# A minibinder at a proline loop of an actinomycete transcriptional regulator

A proline, its side chain closed into a ring on its own backbone, sat in a surface loop of the target, a transcriptional regulator from Actinomycetes. A helical minibinder of 70 residues was modelled over that loop. Every structure and every effect on binding described here was computed, and none was measured.

Target sequence: MTGDRWTDDRRPVRETTGMRSVNRGQSGPKNGSVQARVVAEMRHRIIRGDIGPGSPLAELALAEEFGVSRTPVREALKQLQTEGLVEIRPRVGTFVTAPSRREITELFEMKELLEGAAARLLAQRGRVAEIELLERNLREADNAVERDNRERYAELVQEFHDLLIAGADNSKLEAHYRTLMNQLAYSRLVTTSLSRPGRARQSDREHHHVLELILEKDGDSAEHVMREHVRASRRALLAGLPPAGGTAGA

Starting binder sequence: MIKEIIRELLKLPPEEAQKAMLEYFQAAERSGDAELARQISELGPGFYWYKVFPGNEERLREALRKALKQ

Predicted complex (target, then binder):
Amino acid sequence: MTGDRWTDDRRPVRETTGMRSVNRGQSGPKNGSVQARVVAEMRHRIIRGDIGPGSPLAELALAEEFGVSRTPVREALKQLQTEGLVEIRPRVGTFVTAPSRREITELFEMKELLEGAAARLLAQRGRVAEIELLERNLREADNAVERDNRERYAELVQEFHDLLIAGADNSKLEAHYRTLMNQLAYSRLVTTSLSRPGRARQSDREHHHVLELILEKDGDSAEHVMREHVRASRRALLAGLPPAGGTAGA
Amino acid sequence: MIKEIIRELLKLPPEEAQKAMLEYFQAAERSGDAELARQISELGPGFYWYKVFPGNEERLREALRKALKQ
Repeated sequence: MTGDRWTDDRRPVRETTGMRSVNRGQSGPKNGSVQARVVAEMRHRIIRGDIGPGSPLAELALAEEFGVSRTPVREALKQLQTEGLVEIRPRVGTFVTAPSRREITELFEMKELLEGAAARLLAQRGRVAEIELLERNLREADNAVERDNRERYAELVQEFHDLLIAGADNSKLEAHYRTLMNQLAYSRLVTTSLSRPGRARQSDREHHHVLELILEKDGDSAEHVMREHVRASRRALLAGLPPAGGTAGA
Repeated sequence: MIKEIIRELLKLPPEEAQKAMLEYFQAAERSGDAELARQISELGPGFYWYKVFPGNEERLREALRKALKQ
């Protein structure tokens, strides 16, 4: 790729007779604002699965794509590492987070504990706004399962778990859950965990069971059933077939 | 050029192929070839999925052959 290879995304300033803008050839944002834009876009791509786990990230290609120098890209990658979305390996490269099989197992054990606790806490809160959102989520999930819309159901699964975590009303639990889910790269794994015939319908029934127990204020049973659901999801994920020729999203 | 790289990767056992893929990627970055670096980067998930979901080596080769035909 030829053209404007920049280590620093400066453009020639408009000639500046009286306007001594020390805008160094840029009418665009400063590096910090550019860094934030790169972080947000890359986070979105990684979470959606547009860039798969284990992909090496090319600083030069990203700089060219975003129309920026390499400096804000490097800073963005450092921020993404603190969020658990990438791993910077000195002298080797930067990679989208790629948990090993053992790490997936360990992270799912933590996921089980956190989601189980969230179900118990929500059951203790009564009829808060998250309950109504969960009811709507399950109605949409029923529809997605009936229409065999696997992509839509996977989105609703992620929403169900997010609502459960929010409904627990515990900011420390939510913060740890976010980092855990980034490390697990779950947004890219959820489709694989639903790939076995019948698993989406079974998953939907399991979600309904959890909500029923929450509505009954049976926190002990809600926690138990939620933990069983997470264990079933892990088993389905680990038993799932690798994506055939898939460079995208597994 | 990406097809030549994929052909070389297909000659190697999976772990050696992954190491070679990263070396090709680093070379593309050093040469300033952003498009090639991006293309090589897209091969990364196939090697990751091979390690996480043990099938046999043949599934990785099928993924590489499919990428070769594109």

That proline was target P56. In the starting model, binder helix 2 lay against it and reached the target's strand residues V92 and F95. Binder helix 3 ran from P56 past target P53 and P99 to R101. Each mutant was made from the current lead, the best design up to that point, and compared with it.

## The proline loop and its surroundings

The first change was G44A in binder helix 3, where the glycine only grazed target P53, G54, S55 and P56. The mutant was expected to enhance affinity, and it became the current lead. Alanine brushed the same residues just as lightly, and binder A34 lost its contact with target L60, so the contacts did not explain the gain. Alanine favors a helix more than glycine does, and it may have steadied this one.

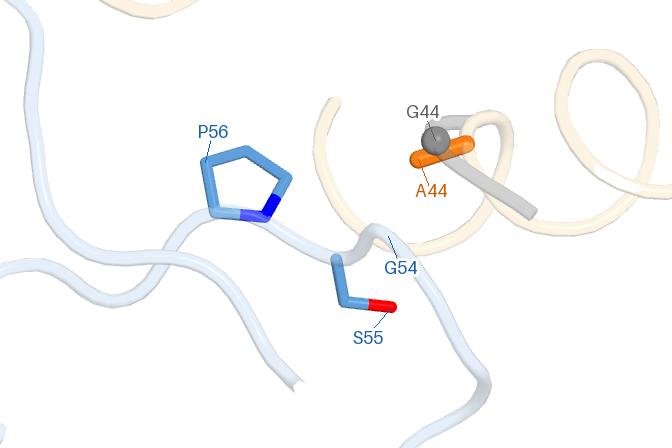
G44A beside target G54, S55 and P56, with the old side chain in gray, the new one in orange and target residues in blue. Throughout, dashed lines are the polar contacts of just the one model drawn; the text counts only contacts that most of the models share.

L22Q put a polar amide in binder helix 2, in place of a leucine that rested on target F95. A large reduction in affinity was expected, and the binder could no longer be placed reliably on the target. Leucine offers an aromatic ring a nonpolar partner, whereas glutamine would probably have to shed water there without gaining hydrogen bonds in return.

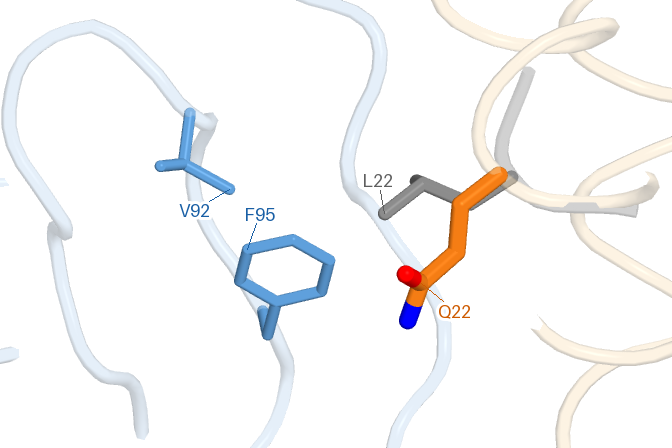
L22Q with target V92 and F95.

F25W+Y48I altered two aromatic residues of the binder. F25, in helix 2, lay against target P56 and A58. Y48, in helix 3, nestled among target P53, A98 and P99 and hydrogen-bonded to the P99 backbone. Together the changes were expected to reduce affinity sharply, and no dependable complex emerged. Tryptophan may have been too bulky, and isoleucine has neither ring nor hydroxyl, but the two effects could not be separated.

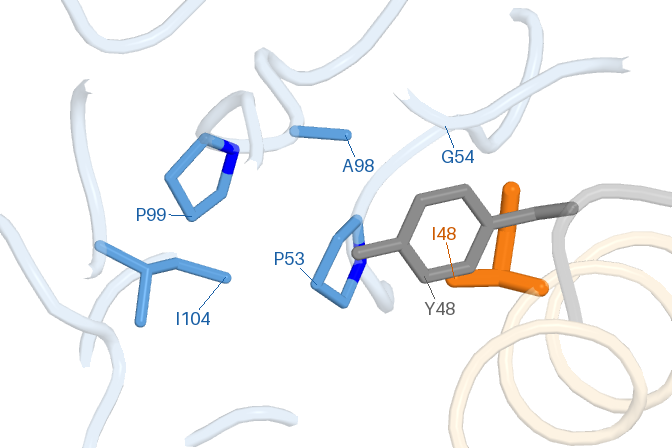
Y48I with target P53, G54, A98, P99 and I104.

F25L exchanged the binder's ring over target P56 and A58 for a smaller, branched hydrocarbon. This was expected to reduce affinity greatly, and it left the binding arrangement uncertain. Being nonpolar was evidently not sufficient. A flat aromatic face can stack against a proline ring, and leucine probably could not reproduce that fit.

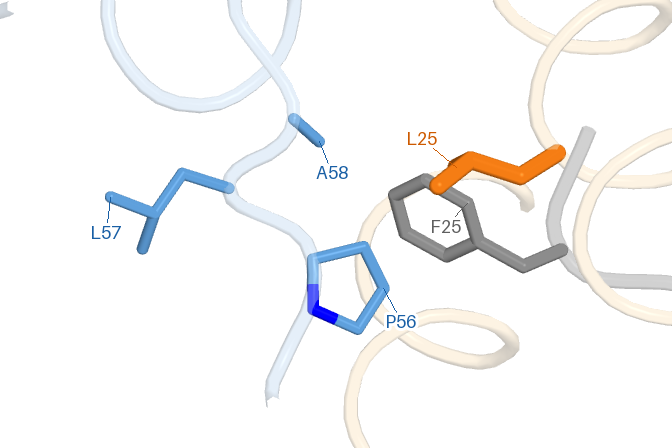
F25L with target P56, L57 and A58.

## Binder helix 3 and the loop after it

G46I added a branched side chain to binder helix 3, at a glycine that had no lasting contact with the target. Expected affinity stayed about the same, and the change was not kept. Isoleucine found no steady partner either, which suggested that this position lay outside the interface.

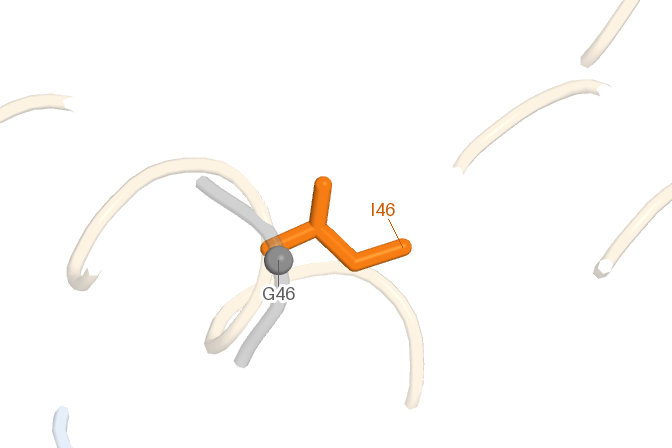
G46I, with no target residue near enough to be drawn.

F25V+F53I replaced two binder phenylalanines: F25, on target P56 and A58, and F53, which in the current lead reached from the loop after helix 3 to target T192 and L237. The pair was expected to reduce affinity severely. With no trustworthy placement, there were no new contacts to read. In light of F25L, losing the ring at position 25 might have been enough, so the mutant said little about position 53.

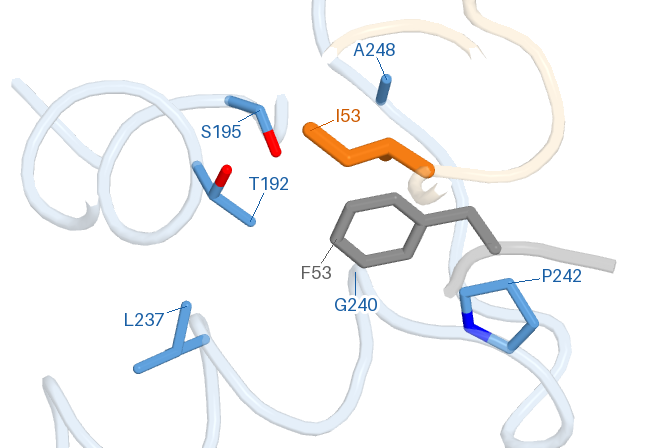
F53I with target T192, S195, L237, G240 and P242.

Y48G removed the binder side chain that touched target P53, A98 and P99 and bonded to the P99 backbone. Expected affinity fell steeply, and the model gave no clear position for the binder. This time the loss belonged to position 48 alone. Glycine presumably gave up both the packing and the hydrogen bond, and it may also have loosened the helix.

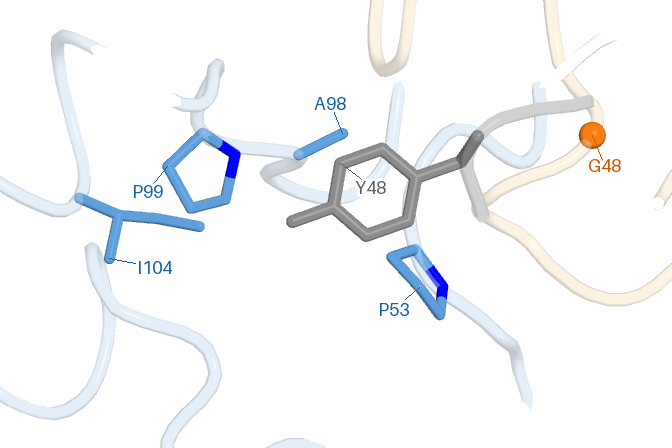
Y48G laid onto the earlier design's pose, with target P53, A98, P99 and I104.

V52L lengthened a side chain at the end of binder helix 3, where valine engaged target R101 only through its own backbone hydrogen bond. The change was expected to enhance affinity and joined G44A in the current lead. Leucine kept the bond and also settled against target R101 and I104. An arginine has a nonpolar stalk beneath its charged tip, and the extra reach likely let leucine cover that stalk and the nearby isoleucine.

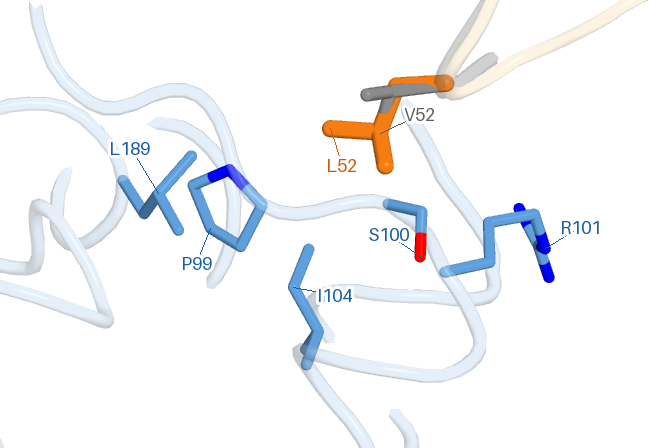
V52L with target P99, S100, R101, I104 and L189.

## Binder helix 2 over target P56 and A58

F25E brought a negative charge to the spot where the binder's phenylalanine covered target P56 and A58. It was expected to reduce affinity by a wide margin, and no convincing complex was found. Proline and alanine side chains offer a carboxylate nothing to pair with, so burying one against them was probably costly.

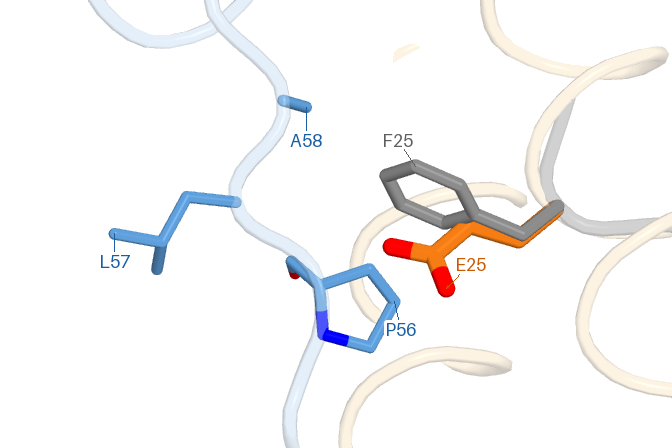
F25E laid onto the earlier design's pose, with target P56, L57 and A58.

F25R replaced the same ring on target P56 and A58 with a long, positively charged side chain. Here too the expected reduction in affinity was large, and the binder's placement was unresolved. Since both charges and neutral leucine had fared alike, the simplest inference was that the patch needed the shape of the ring as well as its nonpolar character.

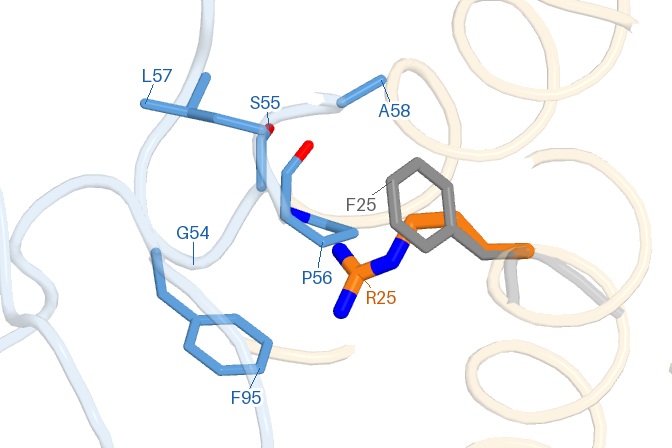
F25R laid onto the earlier design's pose, with target G54 through A58 and F95.

F25H+Q26V changed neighbors in binder helix 2: the phenylalanine on target P56 and A58, and a glutamine hydrogen-bonded to the backbone of target V92. The mutant was expected to reduce affinity drastically and yielded no reliable interface. Histidine is a smaller, more polar ring than phenylalanine, and a valine side chain cannot form a hydrogen bond. Either change, or both, could have been responsible.

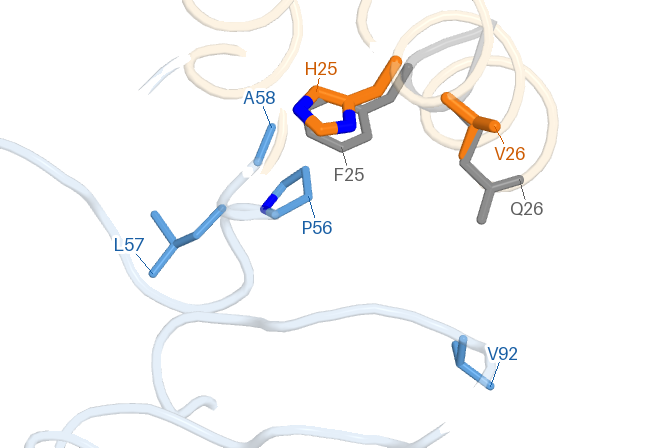
F25H+Q26V with target P56, L57, A58 and V92.

## The surface around target P53

W49Y put a smaller aromatic residue in binder helix 3, where tryptophan spanned target P53 and L189. Affinity was expected to be essentially unchanged, and the current lead kept W49. Tyrosine still met P53 but no longer reached L189. The contact with L189 therefore seemed to contribute little, a reminder that contacts in a model differ in worth.

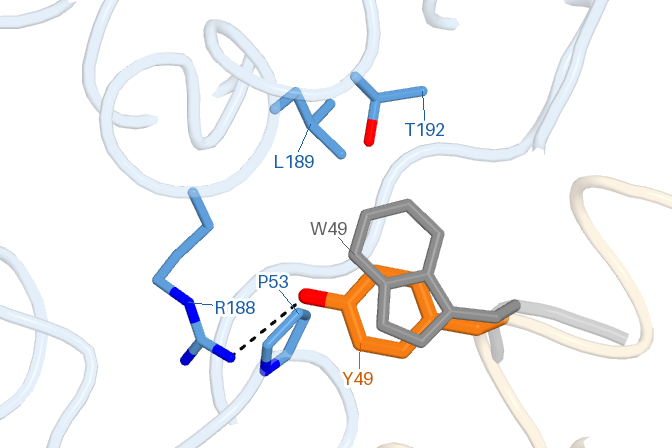
W49Y with target P53, R188, L189 and T192.

F25M+Y48F placed a flexible methionine where binder F25 met target P56 and A58. It also took the hydroxyl from binder Y48, which lay among target P53, A98 and P99 and bonded to the P99 backbone. A steep drop in affinity was expected, with no well-defined complex. Phenylalanine could not have made the hydroxyl's bond, but position 25 lost its ring at the same time, so the value of that bond remained unknown.

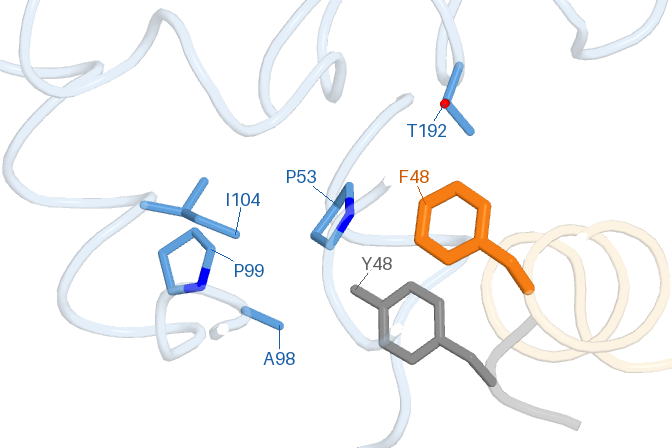
Y48F with target P53, A98, P99, I104 and T192.

Y48S kept a hydroxyl but removed the binder's ring from among target P53, A98 and P99. This was expected to reduce affinity heavily, and the binder had no settled position. Serine was probably too short to fill the space or to carry its hydroxyl to the P99 backbone. Together with Y48G, it pointed to the importance of tyrosine's size and reach.

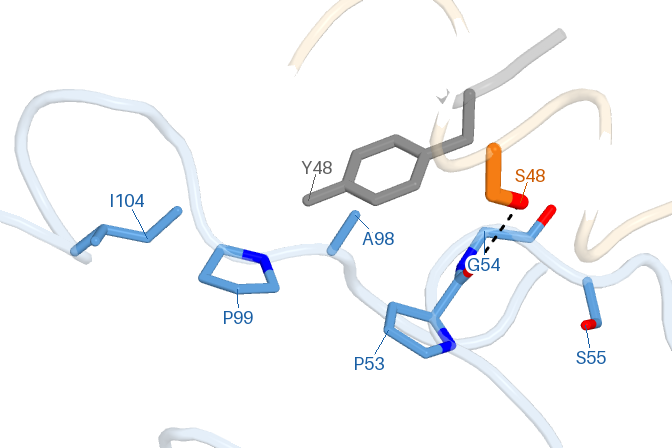
Y48S with target P53, G54, S55, A98, P99 and I104.

A44M enlarged the binder alanine that skimmed target P53, G54, S55 and P56. The change was expected to reduce affinity, so alanine stayed. Methionine pressed more fully against G54, S55 and P56, yet the added contact brought no benefit. A long side chain may have crowded the loop or paid too much for its lost flexibility, whereas alanine could support the helix while taking up little room.

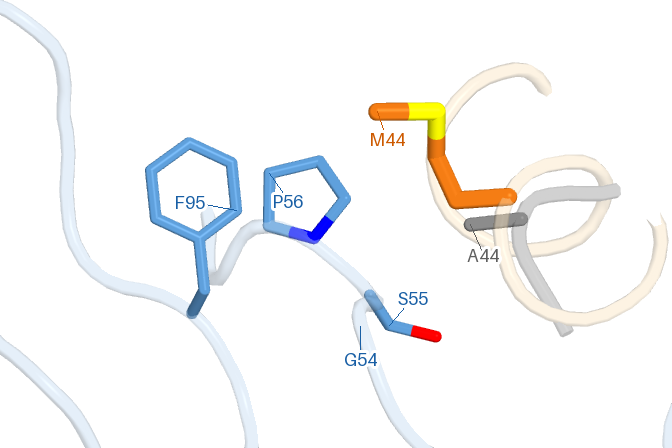
A44M with target G54, S55, P56 and F95.

## The target's V92 strand and R101 helix

Q26H+E42K changed the binder glutamine bonded to the backbone of target V92 and reversed the charge of a helix 3 residue with no persistent target contact. The pair was expected to enhance affinity, and both changes entered the current lead. Histidine kept the bond to V92, lysine found no steady partner, and binder E29 lost its hydrogen bond to the backbone of target E59. These contacts did not account for the gain. The stiffer histidine or the shift in overall charge may have helped, but neither change was tried alone.

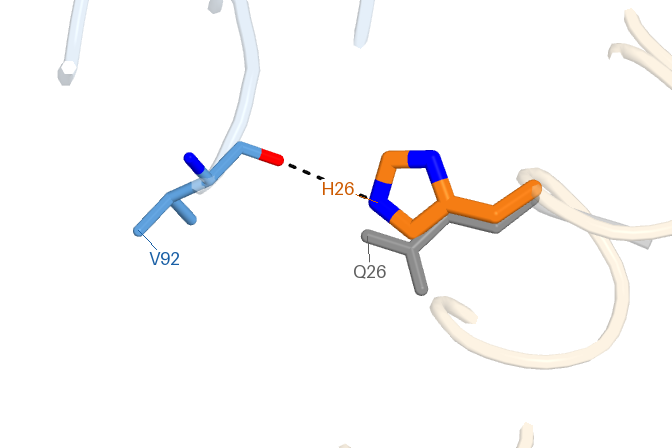
Q26H with target V92.

K51S+F53W shortened a lysine in binder helix 3 that had no regular contact with the target, and enlarged the loop phenylalanine, which by then rested on target G240. The expected effect on affinity was neutral, and neither change was carried forward. Serine grazed target R101, and binder L52 gained a contact with target S100. Tryptophan lay against target T192, L237 and G240 and hydrogen-bonded to the backbones of L237 and L238. The cost of ordering a loop, or of putting serine in a helix, may have offset the richer interface.

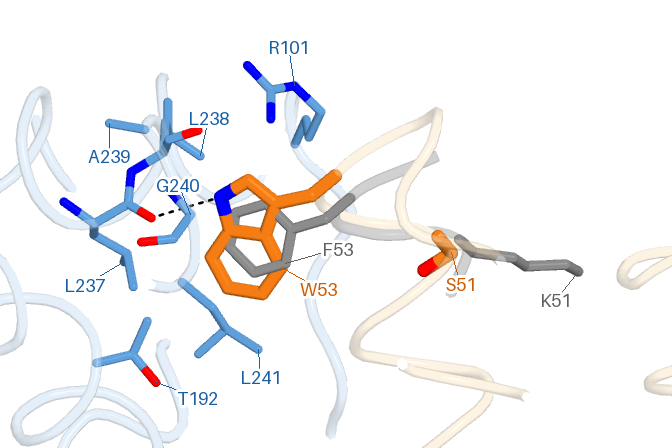
K51S+F53W with target R101, T192 and L237 through L241.

L52M substituted an unbranched side chain for the binder leucine that leaned on target R101 and I104 and bonded to R101 through its backbone. Reduced affinity was expected, and leucine was retained. Methionine touched target S100 and R101 but lost both the I104 contact and the hydrogen bond. Leucine seemed to combine a reach that valine lacked with a shape that sat better than methionine's.

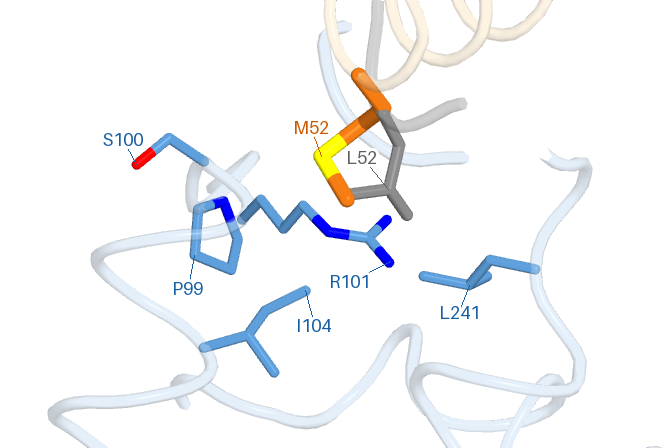
L52M with target P99, S100, R101, I104 and L241.

## The interface as a whole

The best design overall was G44A+V52L+Q26H+E42K. Relative to the starting binder, these changes were expected to enhance affinity greatly, and the interface was predicted with confidence.

Final binder sequence: MIKEIIRELLKLPPEEAQKAMLEYFHAAERSGDAELARQISKLAPGFYWYKLFPGNEERLREALRKALKQ

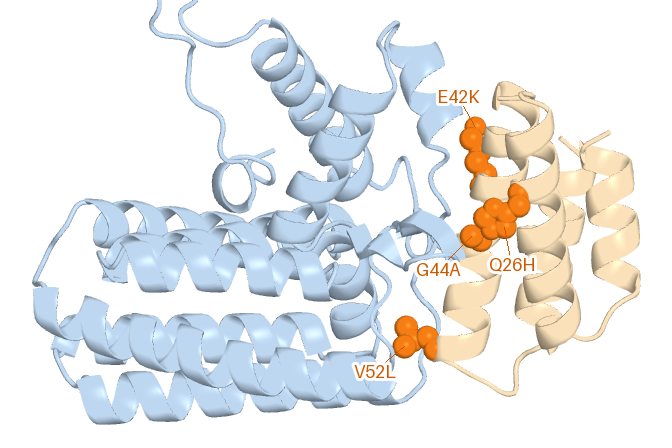
The whole final complex, with the target in pale blue, the binder in pale orange and the side chains of Q26H, E42K, G44A and V52L as orange spheres.

The predictions favored a binder that covered the target's prolines with aromatic rings and hydrogen-bonded to its exposed backbone. Binder positions 22, 25 and 48 carried the interface: leucine against target P56 and F95, phenylalanine over target P56, L57 and A58, and tyrosine among target P53, A98 and P99. Around them, the models favored a small alanine at binder position 44 and a leucine at 52 that reached target R101 and I104. They also favored histidine at 26, bonded to the target V92 backbone, in combination with lysine at 42.

Binder positions 46, 49, 51 and 53 each tolerated a change without predicted gain. The predictions argued against a polar amide at 22, a charge or a smaller aliphatic residue at 25, a small residue at 48, and methionine at 44 or 52. They favored side chains shaped to the target's surface over those that simply touched more of it.